# A nanobody on a DUF2487 domain protein: worked problems at the interface

## The starting design and how it sits

The target is a DUF2487 domain-containing protein from Bacillaceae, and the chain shown may be one domain of it. The binder is a nanobody, a single antibody domain that makes contact mainly through its loops, the CDRs. Structures and outcomes alike are computed: no effect described here has been tested in an experiment, and each is a model's prediction.

Target sequence: MKWTSKDISQYVQAKEYIDTVIIPLMPISFGDNIKTIASHGEYINILSYELERQFKGRVILLPPFSYIESDQAENKVAQLNNLSLHIKENNIKHVFLMTSDSSWSQKEQHLEGKLIWLPAIPLEDMEDKYKQKIIQDQMNQLLPMFIQKWQD

Starting binder sequence: QVQLQESGGGLEQPGGSLRLSCATSGVSFDDYAIGWYRQAPGKQRELVATFVNAISIKYADFVEGRFTISRDNAKNTVYLQMNGLRPEDTAVYYCHALKFSDDSTEPYHYWGQGTQVTVSS

Backbone model:
Amino acid sequence: MKWTSKDISQYVQAKEYIDTVIIPLMPISFGDNIKTIASHGEYINILSYELERQFKGRVILLPPFSYIESDQAENKVAQLNNLSLHIKENNIKHVFLMTSDSSWSQKEQHLEGKLIWLPAIPLEDMEDKYKQKIIQDQMNQLLPMFIQKWQD
Amino acid sequence: QVQLQESGGGLEQPGGSLRLSCATSGVSFDDYAIGWYRQAPGKQRELVATFVNAISIKYADFVEGRFTISRDNAKNTVYLQMNGLRPEDTAVYYCHALKFSDDSTEPYHYWGQGTQVTVSS
């Protein structure tokens, strides 16, 4: 399910089925690194969209959590945790935080969700058959992480 | 057209076992959450066990490991193995399918006719 009025109307009527939220972490920069930062965010969006597709019926994919890439870590963590805690207080058991920004990994112990860090792969320069293989290989690595948390 | 037909209910003693079957047609196990609800007299229907998607199962807390949901894709059949039966498990058990809609504000719910399970001393 995605964050839309139609999907959320269905979630409200089937809350016992949906216990997991995925939050893509979207870095924003208008500096010299703008192309690299946009590429990293696009990769996370592609993977998050595919996760929602494969786990349909159990997960809500939120709109990306946008943050200034160079912002102070304390500001970013505090805002993300406020969102994650709100979600957990409302019948959601699992919150997953998807990123290719390693600065989040340094603060993992302070986060109110499970951080999933993936090194960014620049898909825009690849033929479609290689893109699909990379996405599938990443799904095969991500699947056990979700299954393990659902068993906890 | 979705059709769900339960069987395997009956009378059992406390500590006994029953296996419920739900024959399905018009459902895909990839697109539907398929499982079991129950309704005791004077109570609301409550979830017992369900396949949520292709890889995950949910059980109600009151199941306490006594019941196991399974499926046979070749037979289009979902099973509920009930062990360690208690008098409070007495209810009508319904096969249920749920599909989230792409085009509606409401999920599609489908129910079987139900099968009675009675546990008495």
């Amino acid at each position: 399910m995605k964050w839309t009025s139609k999907d959320i109307s269905q979630y409200v009527q089937a809350k016992e089925y949906i216990d997991t939220v995925i939050i893509p972490l979207m870095p924003i920069s208008f500096g010299d690194n703008i192309k690299t930062i946009a590429s990293h965010g696009e990769y996370i969006n592609i993977l998050s969209y595919e996760l929602e597709r494969q786990f349909k019926g159990r997960v809500i994919l939120l709109p990306p959590f946008s943050y200034i890439e160079s912002d102070q870590a304390e500001n970013k963590v505090a805002q993300l945790n406020n969102l994650s805690l709100h979600i957990k207080e409302n019948n959601i058991k699992h919150v997953f935080l998807m990123t290719s920004d390693s600065s989040w990994s340094q603060k993992e112990q302070h986060l109110e969700g499970k951080l999933i860090w993936l090194p960014a792969i620049p898909l825009e320069d690849m033929e479609d058959k290689y893109k699909q293989k990379i996405i599938q290989d990443q799904m095969n690595q991500l699947l056990p992480m979700f299954i393990q948390k659902w068993q906890d | 057209q979705v059709q769900l037909q339960e069987s395997g209910g009956g009378l059992e003693q406390p500590g006994g076992s029953l296996r419920l079957s739900c024959a399905t047609s018009g459902v895909s196990f990839d697109d539907y959450a398929i499982g079991w609800y129950r309704q005791a007299p004077g109570k609301q229907r409550e979830l017992v066990a369900t396949f949520v998607n292709a890889i995950s199962i949910k059980y109600a807390d009151f199941v306490e490991g006594r019941f196991t949901i399974s499926r046979d894709n070749a037979k289009n059949t979902v099973y509920l193995q009930m062990n360690g039966l208690r008098p409070e498990d007495t209810a009508v058990y319904y096969c249920h399918a749920l599909k989230f809609s792409d085009d509606s504000t409401e999920p599609y719910h489908y129910w079987g006719q139900g099968t009675q399970v009675t546990v008495s001393s």

Both chains are numbered sequentially from their first residue, so binder positions do not follow an antibody numbering scheme.

In the starting model, the binder covers a surface built from target helices and nearby loops. Binder CDR3 does much of the work. Its Phe100 sits among target Met1, Gln10, Ala14, Ile18 and Gly57, while the stretch from Ser101 to Pro107 runs past target Lys6, Ser9, Gln10 and Gln13. Binder Asp102 forms a salt bridge with target Lys56. Target Tyr17 is a shared landmark, touched by binder Ala33, Tyr37, Thr50, His96 and Leu98. Binder CDR2 reaches target Arg58 through Val52, Phe55 through Ile55 and Trp150 through Ser56, and its Lys58 approaches target Glu16 and Asp19.

Each trial below changes the best design so far, called the baseline. A mutation is carried forward only if the predicted ranking improves.

## CDR2, from Lys58 to Asn53

Problem 1. Good or bad for binding: K58E, near the end of binder CDR2?

Solution. Bad; the variant is predicted to be far worse than the baseline, which stays as it was. Binder Lys58 hydrogen-bonds to the backbone of target Glu16 and forms a salt bridge with target Asp19. Glu58 reverses the charge, and the model no longer places the complex with confidence, so its new contacts cannot be read. The likely reason is that a negative side chain now faces the acidic Asp19 and Glu16.

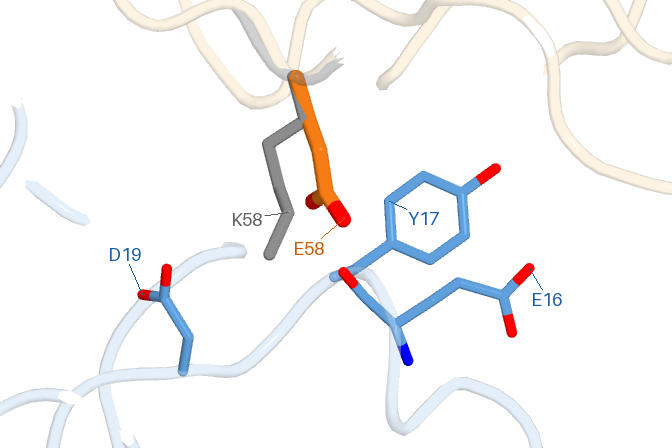
Close-up of K58E laid onto the earlier design's pose, with the old side chain in gray, the new one in orange and target residues Glu16, Tyr17 and Asp19 in blue. These views use one predicted model apiece and draw its polar contacts as dashes; only those that persist from model to model count as bonds in the text.

Problem 2. Categorise N53M, in binder CDR2: affinity-enhancing, affinity-reducing or affinity-neutral.

Solution. Affinity-neutral, by prediction; the variant ranks about level with the baseline, which is kept. Binder Asn53 makes only slight contact with target Phe55, Lys56 and Arg58. Met53 rests against Lys56 instead. The longer, nonpolar side chain finds a surface to lie on, but apparently gains little from it.

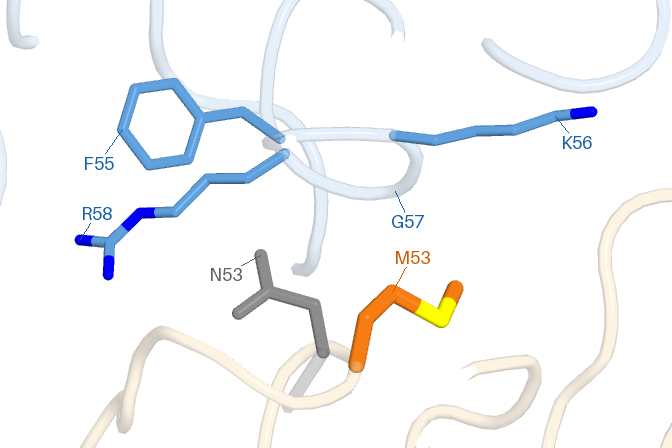
Close-up of N53M, with target residues Phe55, Lys56, Gly57 and Arg58.

## CDR2 and CDR3 together

Problem 3. True or false: the triple mutation S56M, F100S and P107G, one change in CDR2 and two in CDR3, strengthens binding to the target.

Solution. False; binding is predicted to get much weaker, and the baseline is unchanged. Three contacts are disturbed at once: Ser56 against target Trp150, Phe100 among Met1, Gln10, Ala14, Ile18 and Gly57, and Pro107 against Gln10 and Gln13. The variant has no reliably modelled pose. Swapping the large aromatic Phe100 for a small, polar serine probably costs a good deal of nonpolar contact, but the trial cannot divide the blame among its three mutations.

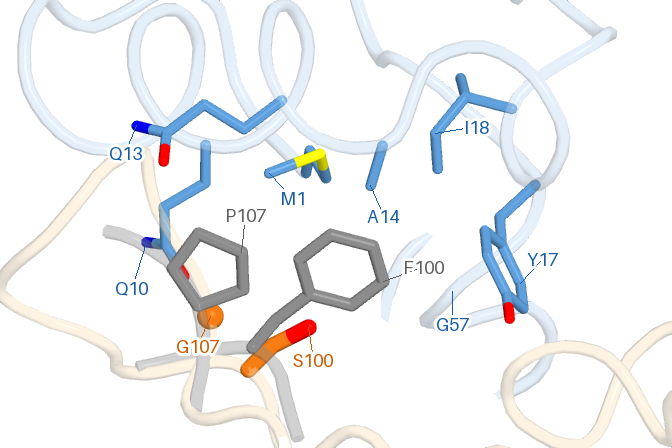
Close-up of F100S and P107G laid onto the earlier design's pose, with target residues Met1, Gln10, Gln13, Ala14, Tyr17, Ile18 and Gly57.

## The CDR3 stretch along Lys6, Gln10 and Gln13

Problem 4. How would binding to the target shift if the binder took on D102L, in CDR3?

Solution. It would probably weaken; the variant is predicted to be worse, and the baseline stands. Binder Asp102 pairs with target Lys56 in a salt bridge. Leu102 has no charge to offer and only grazes target Lys6. Elsewhere, binder Asp31 picks up a salt bridge with Lys56 and Asn53 a hydrogen bond to the backbone of Phe55, but binder Lys58 loses its salt bridge with Asp19. The new contacts seem not to make up for the two lost charge pairs.

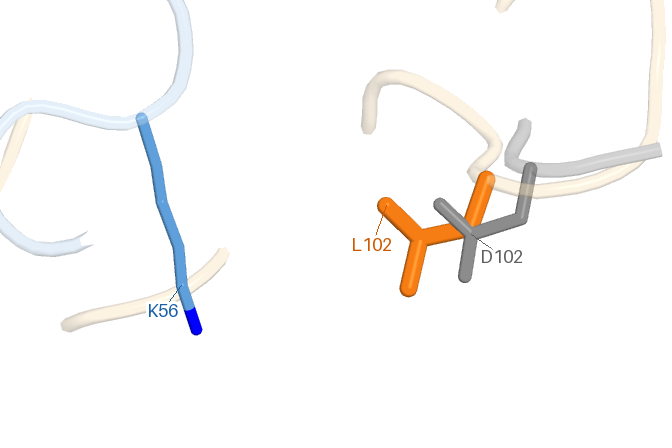
Close-up of D102L, with target residue Lys56.

Problem 5. Good or bad for binding: S101D, T105S and P107V, made together in CDR3?

Solution. Good; the model predicts better binding, and all three mutations join the baseline. Asp101 keeps the backbone hydrogen bond to target Gln10 that Ser101 made. Ser105, smaller than Thr105, gives up its packing on Ser9 and its backbone-to-backbone bond with Gln10, but still touches Lys6 and keeps its backbone bond to Gln13. Val107 stays against Gln10 and Gln13, as Pro107 did, and adds a backbone hydrogen bond to Gln13. Nearby, the backbones of Asp102 and Glu106 gain bonds to Lys6 and Gln10, though Glu106 no longer packs on Gln13. One plausible contribution is that valine, unlike proline, has a backbone NH free for hydrogen bonding. The three changes were not separated, so none earns the credit alone.

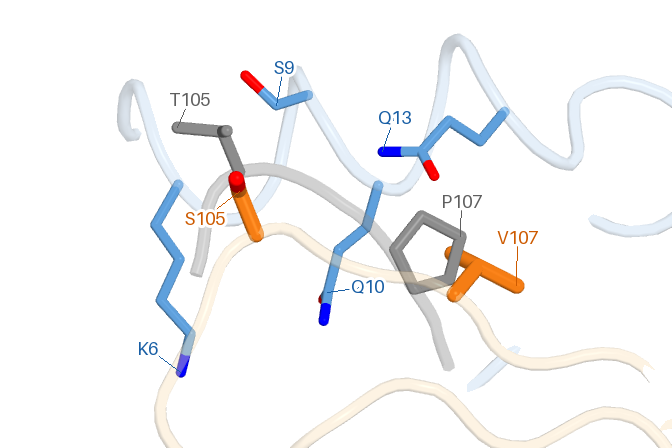
Close-up of T105S and P107V, with target residues Lys6, Ser9, Gln10 and Gln13.

## CDR2 at Phe55 and Lys56

Problem 6. Categorise N53E, in binder CDR2: affinity-enhancing, affinity-reducing or affinity-neutral.

Solution. Affinity-reducing, by prediction; the variant is worse and is not carried forward. In the current baseline, Asn53 hydrogen-bonds to the backbone of target Phe55 and Lys56, a stronger role than it had at the start. Glu53 loses those bonds and lies against Lys56 instead, while binder Val52 gains contact with target Gly57. The opposite charges of Glu53 and Lys56 might look promising, but no salt bridge appears in the model, and the lost hydrogen bonds probably matter more.

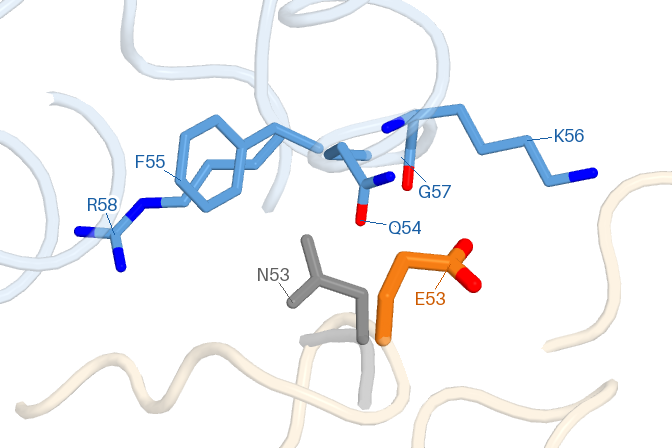
Close-up of N53E, with target residues Gln54, Phe55, Lys56, Gly57 and Arg58.

## The middle of CDR3 and its neighbours

Problem 7. True or false: E106R, in binder CDR3, strengthens binding to the target.

Solution. False; binding is predicted to get weaker, and the baseline stays. Glu106 hydrogen-bonds to target Gln10 through its backbone, and Arg106 does the same. The side chain's charge is reversed, yet the listed contact survives, so the contacts do not explain the loss.

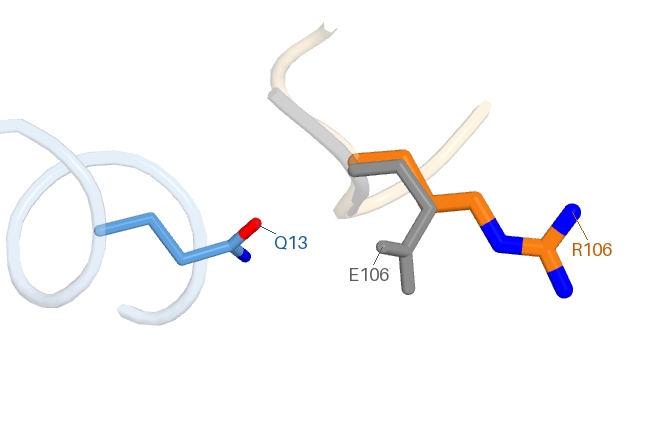
Close-up of E106R, with target residue Gln13.

Problem 8. How would binding to the target shift if the binder took on V52L in CDR2 together with L98Q and F100R in CDR3?

Solution. It would likely weaken by a large margin, and the baseline is kept. Before the change, Val52 lies against target Arg58, Leu98 against Tyr17, and Phe100 among Met1, Gln10, Ala14, Ile18 and Gly57. The combined variant gives no trustworthy pose. Leu52 remains nonpolar, whereas Gln98 is polar and Arg100 charged; those two are poorly suited to largely nonpolar surroundings and may drive the drop, but the trial does not isolate any of the three.

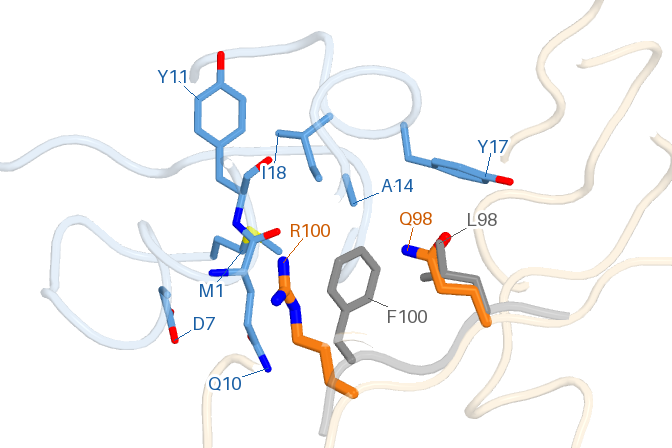
Close-up of L98Q and F100R laid onto the earlier design's pose, with target residues Met1, Asp7, Gln10, Tyr11, Ala14, Tyr17 and Ile18.

Problem 9. Good or bad for binding: F100Y, in binder CDR3?

Solution. Good; binding is predicted to improve, and Tyr100 enters the baseline. Tyrosine keeps the aromatic ring of phenylalanine and adds a hydroxyl group. It touches the same target residues: Met1, Gln10, Ala14, Ile18 and Gly57. The retained ring fits the retained contacts, but nothing in the contact list accounts for the gain itself.

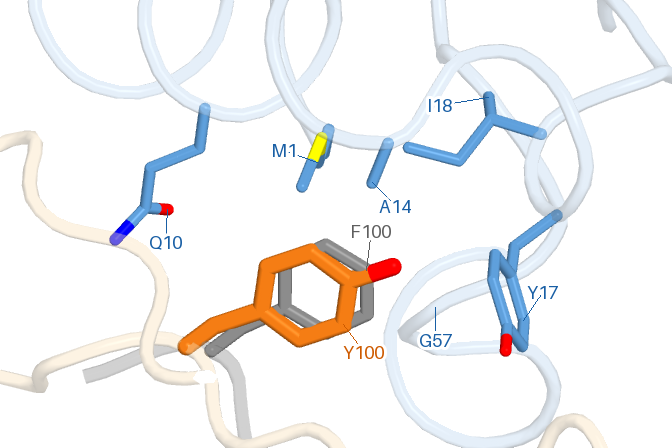
Close-up of F100Y, with target residues Met1, Gln10, Ala14, Tyr17, Ile18 and Gly57.

Problem 10. Categorise S104A, in binder CDR3: affinity-enhancing, affinity-reducing or affinity-neutral.

Solution. Affinity-reducing, by prediction; the variant is worse than the baseline, which remains. Ser104 hydrogen-bonds to target Gln10 through its backbone. Ala104 holds no lasting contact with the target, even though alanine also has a backbone able to form such a bond. Binder Ser56 gains packing on Arg58 and Asp102 a hydrogen bond to Gln10, without rescuing the result. The loss of the Ser104 contact is a reasonable suspect, perhaps because the loop settles differently.

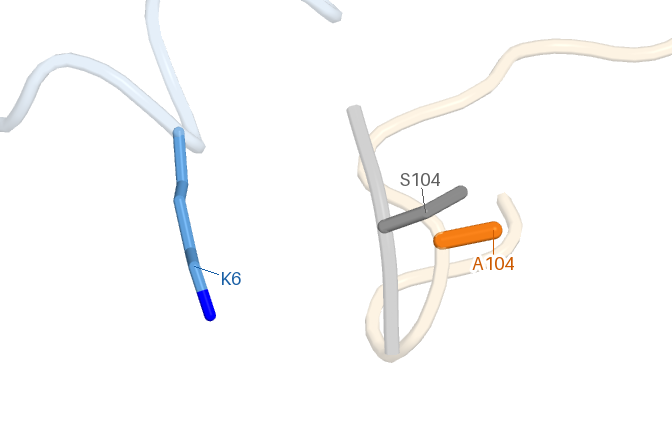
Close-up of S104A, with target residue Lys6.

Problem 11. True or false: S56G in CDR2, with D102S and D103F in CDR3, strengthens binding to the target.

Solution. False; binding is predicted to get much weaker, and the baseline holds. Ser56 packs on target Trp150, Asp102 hydrogen-bonds to Lys6 through its backbone, and Asp103 makes only slight contact with Lys6. The variant's pose is too uncertain to show what replaces them. Two acidic residues near the basic Lys6 are lost together, which may hurt, but the share of each mutation remains unknown.

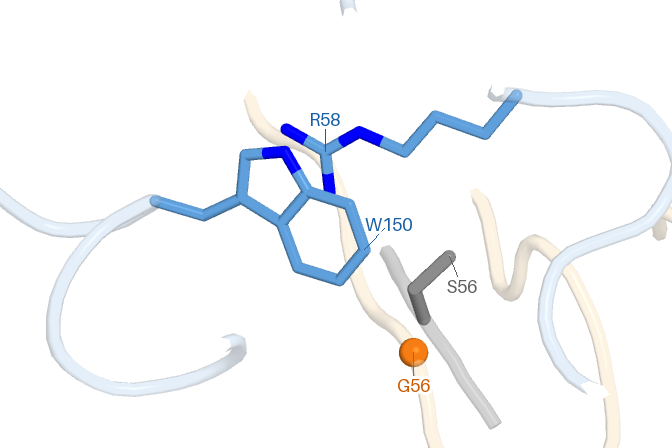
Close-up of S56G, with target residues Arg58 and Trp150.

Problem 12. How would binding to the target shift if the binder took on Y100D, in CDR3?

Solution. It would likely weaken, and by a large margin; Tyr100 stays in the baseline. Tyr100 lies among Met1, Gln10, Ala14, Ile18 and Gly57. Asp100 is smaller, charged and without a ring, and the model cannot settle on a pose for it. This mutation stands alone, so the predicted loss belongs to position 100. A negative charge is probably a poor match for a site lined by Met1, Ala14 and Ile18.

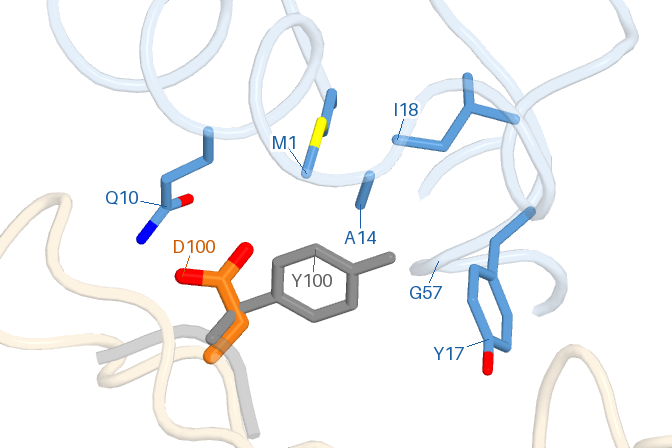
Close-up of Y100D laid onto the earlier design's pose, with target residues Met1, Gln10, Ala14, Tyr17, Ile18 and Gly57.

## The end of CDR3, Tyr17 and the CDR2 backbone

Problem 13. Good or bad for binding: H109R, near the end of binder CDR3?

Solution. Good; the variant is predicted to bind better and becomes the baseline. His109 only brushes target Gln13. Arg109 hydrogen-bonds to the backbone of Gln13 and forms a salt bridge with target Glu16. The likely reason is that a long, positively charged side chain suits this acidic neighbour.

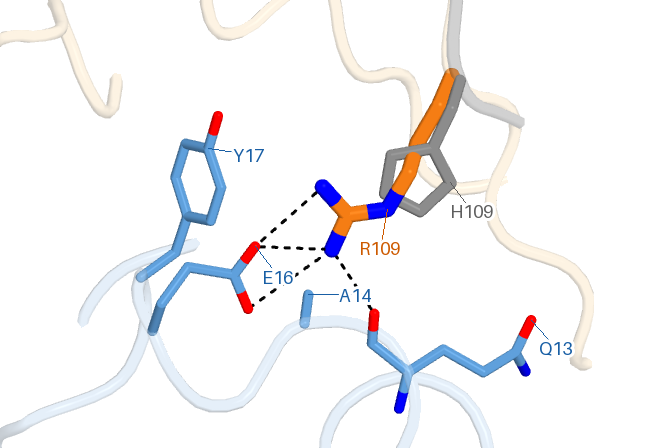
Close-up of H109R, with target residues Gln13, Ala14, Glu16 and Tyr17.

Problem 14. Categorise H96D, at the start of binder CDR3: affinity-enhancing, affinity-reducing or affinity-neutral.

Solution. Affinity-reducing, by prediction; the variant is worse, and His96 is retained. Both His96 and Asp96 hydrogen-bond to target Tyr17, so the direct contact survives. What disappears is the bond from binder Arg109 to the backbone of Gln13, which may account for part of the loss.

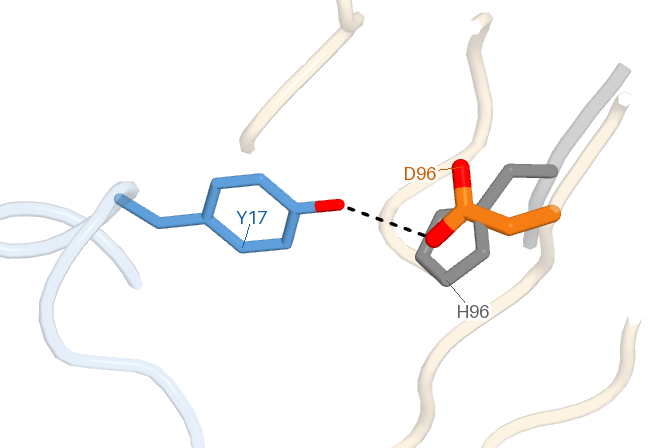
Close-up of H96D, with target residue Tyr17.

Problem 15. True or false: I57M, in binder CDR2, strengthens binding to the target.

Solution. False; binding is predicted to be essentially unchanged, and the baseline keeps Ile57. Both residues hydrogen-bond to target Arg58 through the backbone. Binder Ile55 loses its packing on Gln54, with little apparent effect. Exchanging one nonpolar side chain for another probably matters little when the backbone makes the contact.

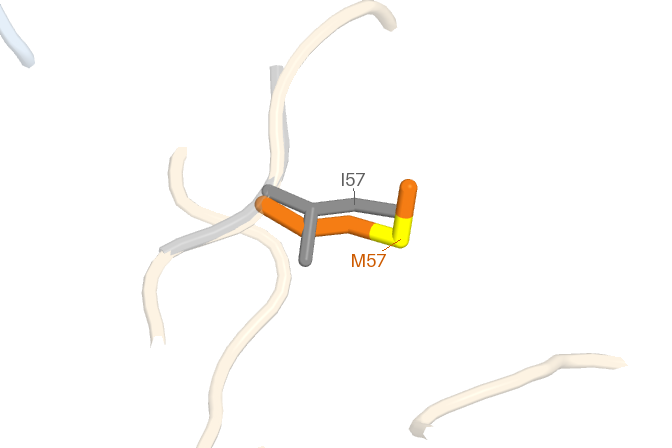
Close-up of I57M, with no target residue close enough to be drawn.

Problem 16. How would binding to the target shift if the binder took on R109T, near the end of CDR3?

Solution. It would likely weaken by a large margin, so Arg109 stays. Arg109's hydrogen bond to the backbone of Gln13 and its salt bridge with Glu16 both vanish, and Thr109 makes no stable contact with the target. Binder Leu47 moves against Glu16, but a nonpolar side chain cannot replace the charge pair. Threonine is short and uncharged, which probably explains much of the drop.

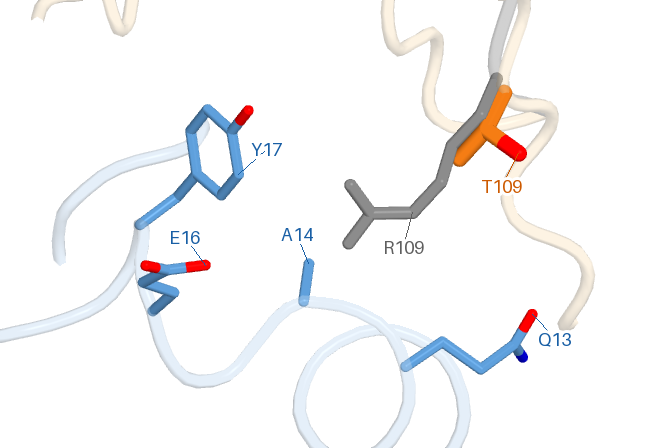
Close-up of R109T, with target residues Gln13, Ala14, Glu16 and Tyr17.

## The final design and what this target wants

The overall best is the baseline left standing after the last trial. It carries F100Y, S101D, T105S, P107V and H109R, and is predicted to bind far better than the starting design, with a confidently modelled interface.

Final binder sequence: QVQLQESGGGLEQPGGSLRLSCATSGVSFDDYAIGWYRQAPGKQRELVATFVNAISIKYADFVEGRFTISRDNAKNTVYLQMNGLRPEDTAVYYCHALKYDDDSSEVYRYWGQGTQVTVSS

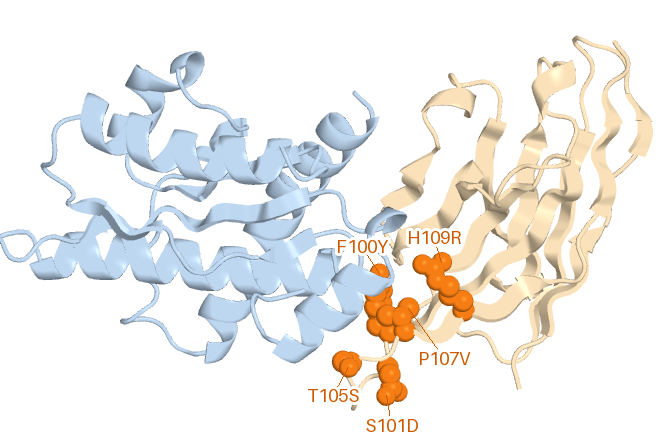
The whole final complex, with the target in pale blue, the binder in pale orange and the side chains that differ from the start as orange spheres.

The predictions favor an aromatic residue at binder position 100, among target Met1, Gln10, Ala14, Ile18 and Gly57. Tyrosine ranks above phenylalanine, and aspartate alone is strongly disfavored. Serine and arginine also fall in poor variants, but only alongside other mutations.

They favor positive charge at binder positions 58 and 109, facing target Asp19 and Glu16. Lys58 should not become acidic, and Arg109 is preferred to both histidine and threonine. At position 102, aspartate is preferred to leucine; serine there was tried only in a combination.

At position 53, asparagine is the safer choice: methionine was neutral in the starting design, and glutamate was unfavorable once Asn53 had hydrogen bonds to lose. Along target Lys6, Gln10 and Gln13, the backbone of CDR3 carries many of the contacts, so its shape deserves protection. Ser104 and Glu106 are best kept, although the reason at 106 is unclear. Asp101, Ser105 and Val107 are favored as a set, with their separate contributions unresolved.

Around target Tyr17, His96 is preferred to aspartate, and Leu98 is sensibly left nonpolar, though its only test was in a combination. Ser56, beside Trp150, was also changed only in combinations, so its own importance remains open. Position 57 tolerates methionine in place of isoleucine. Above all, the predictions advise against putting charge into the nonpolar site around position 100 or removing the positive charges that face Asp19 and Glu16.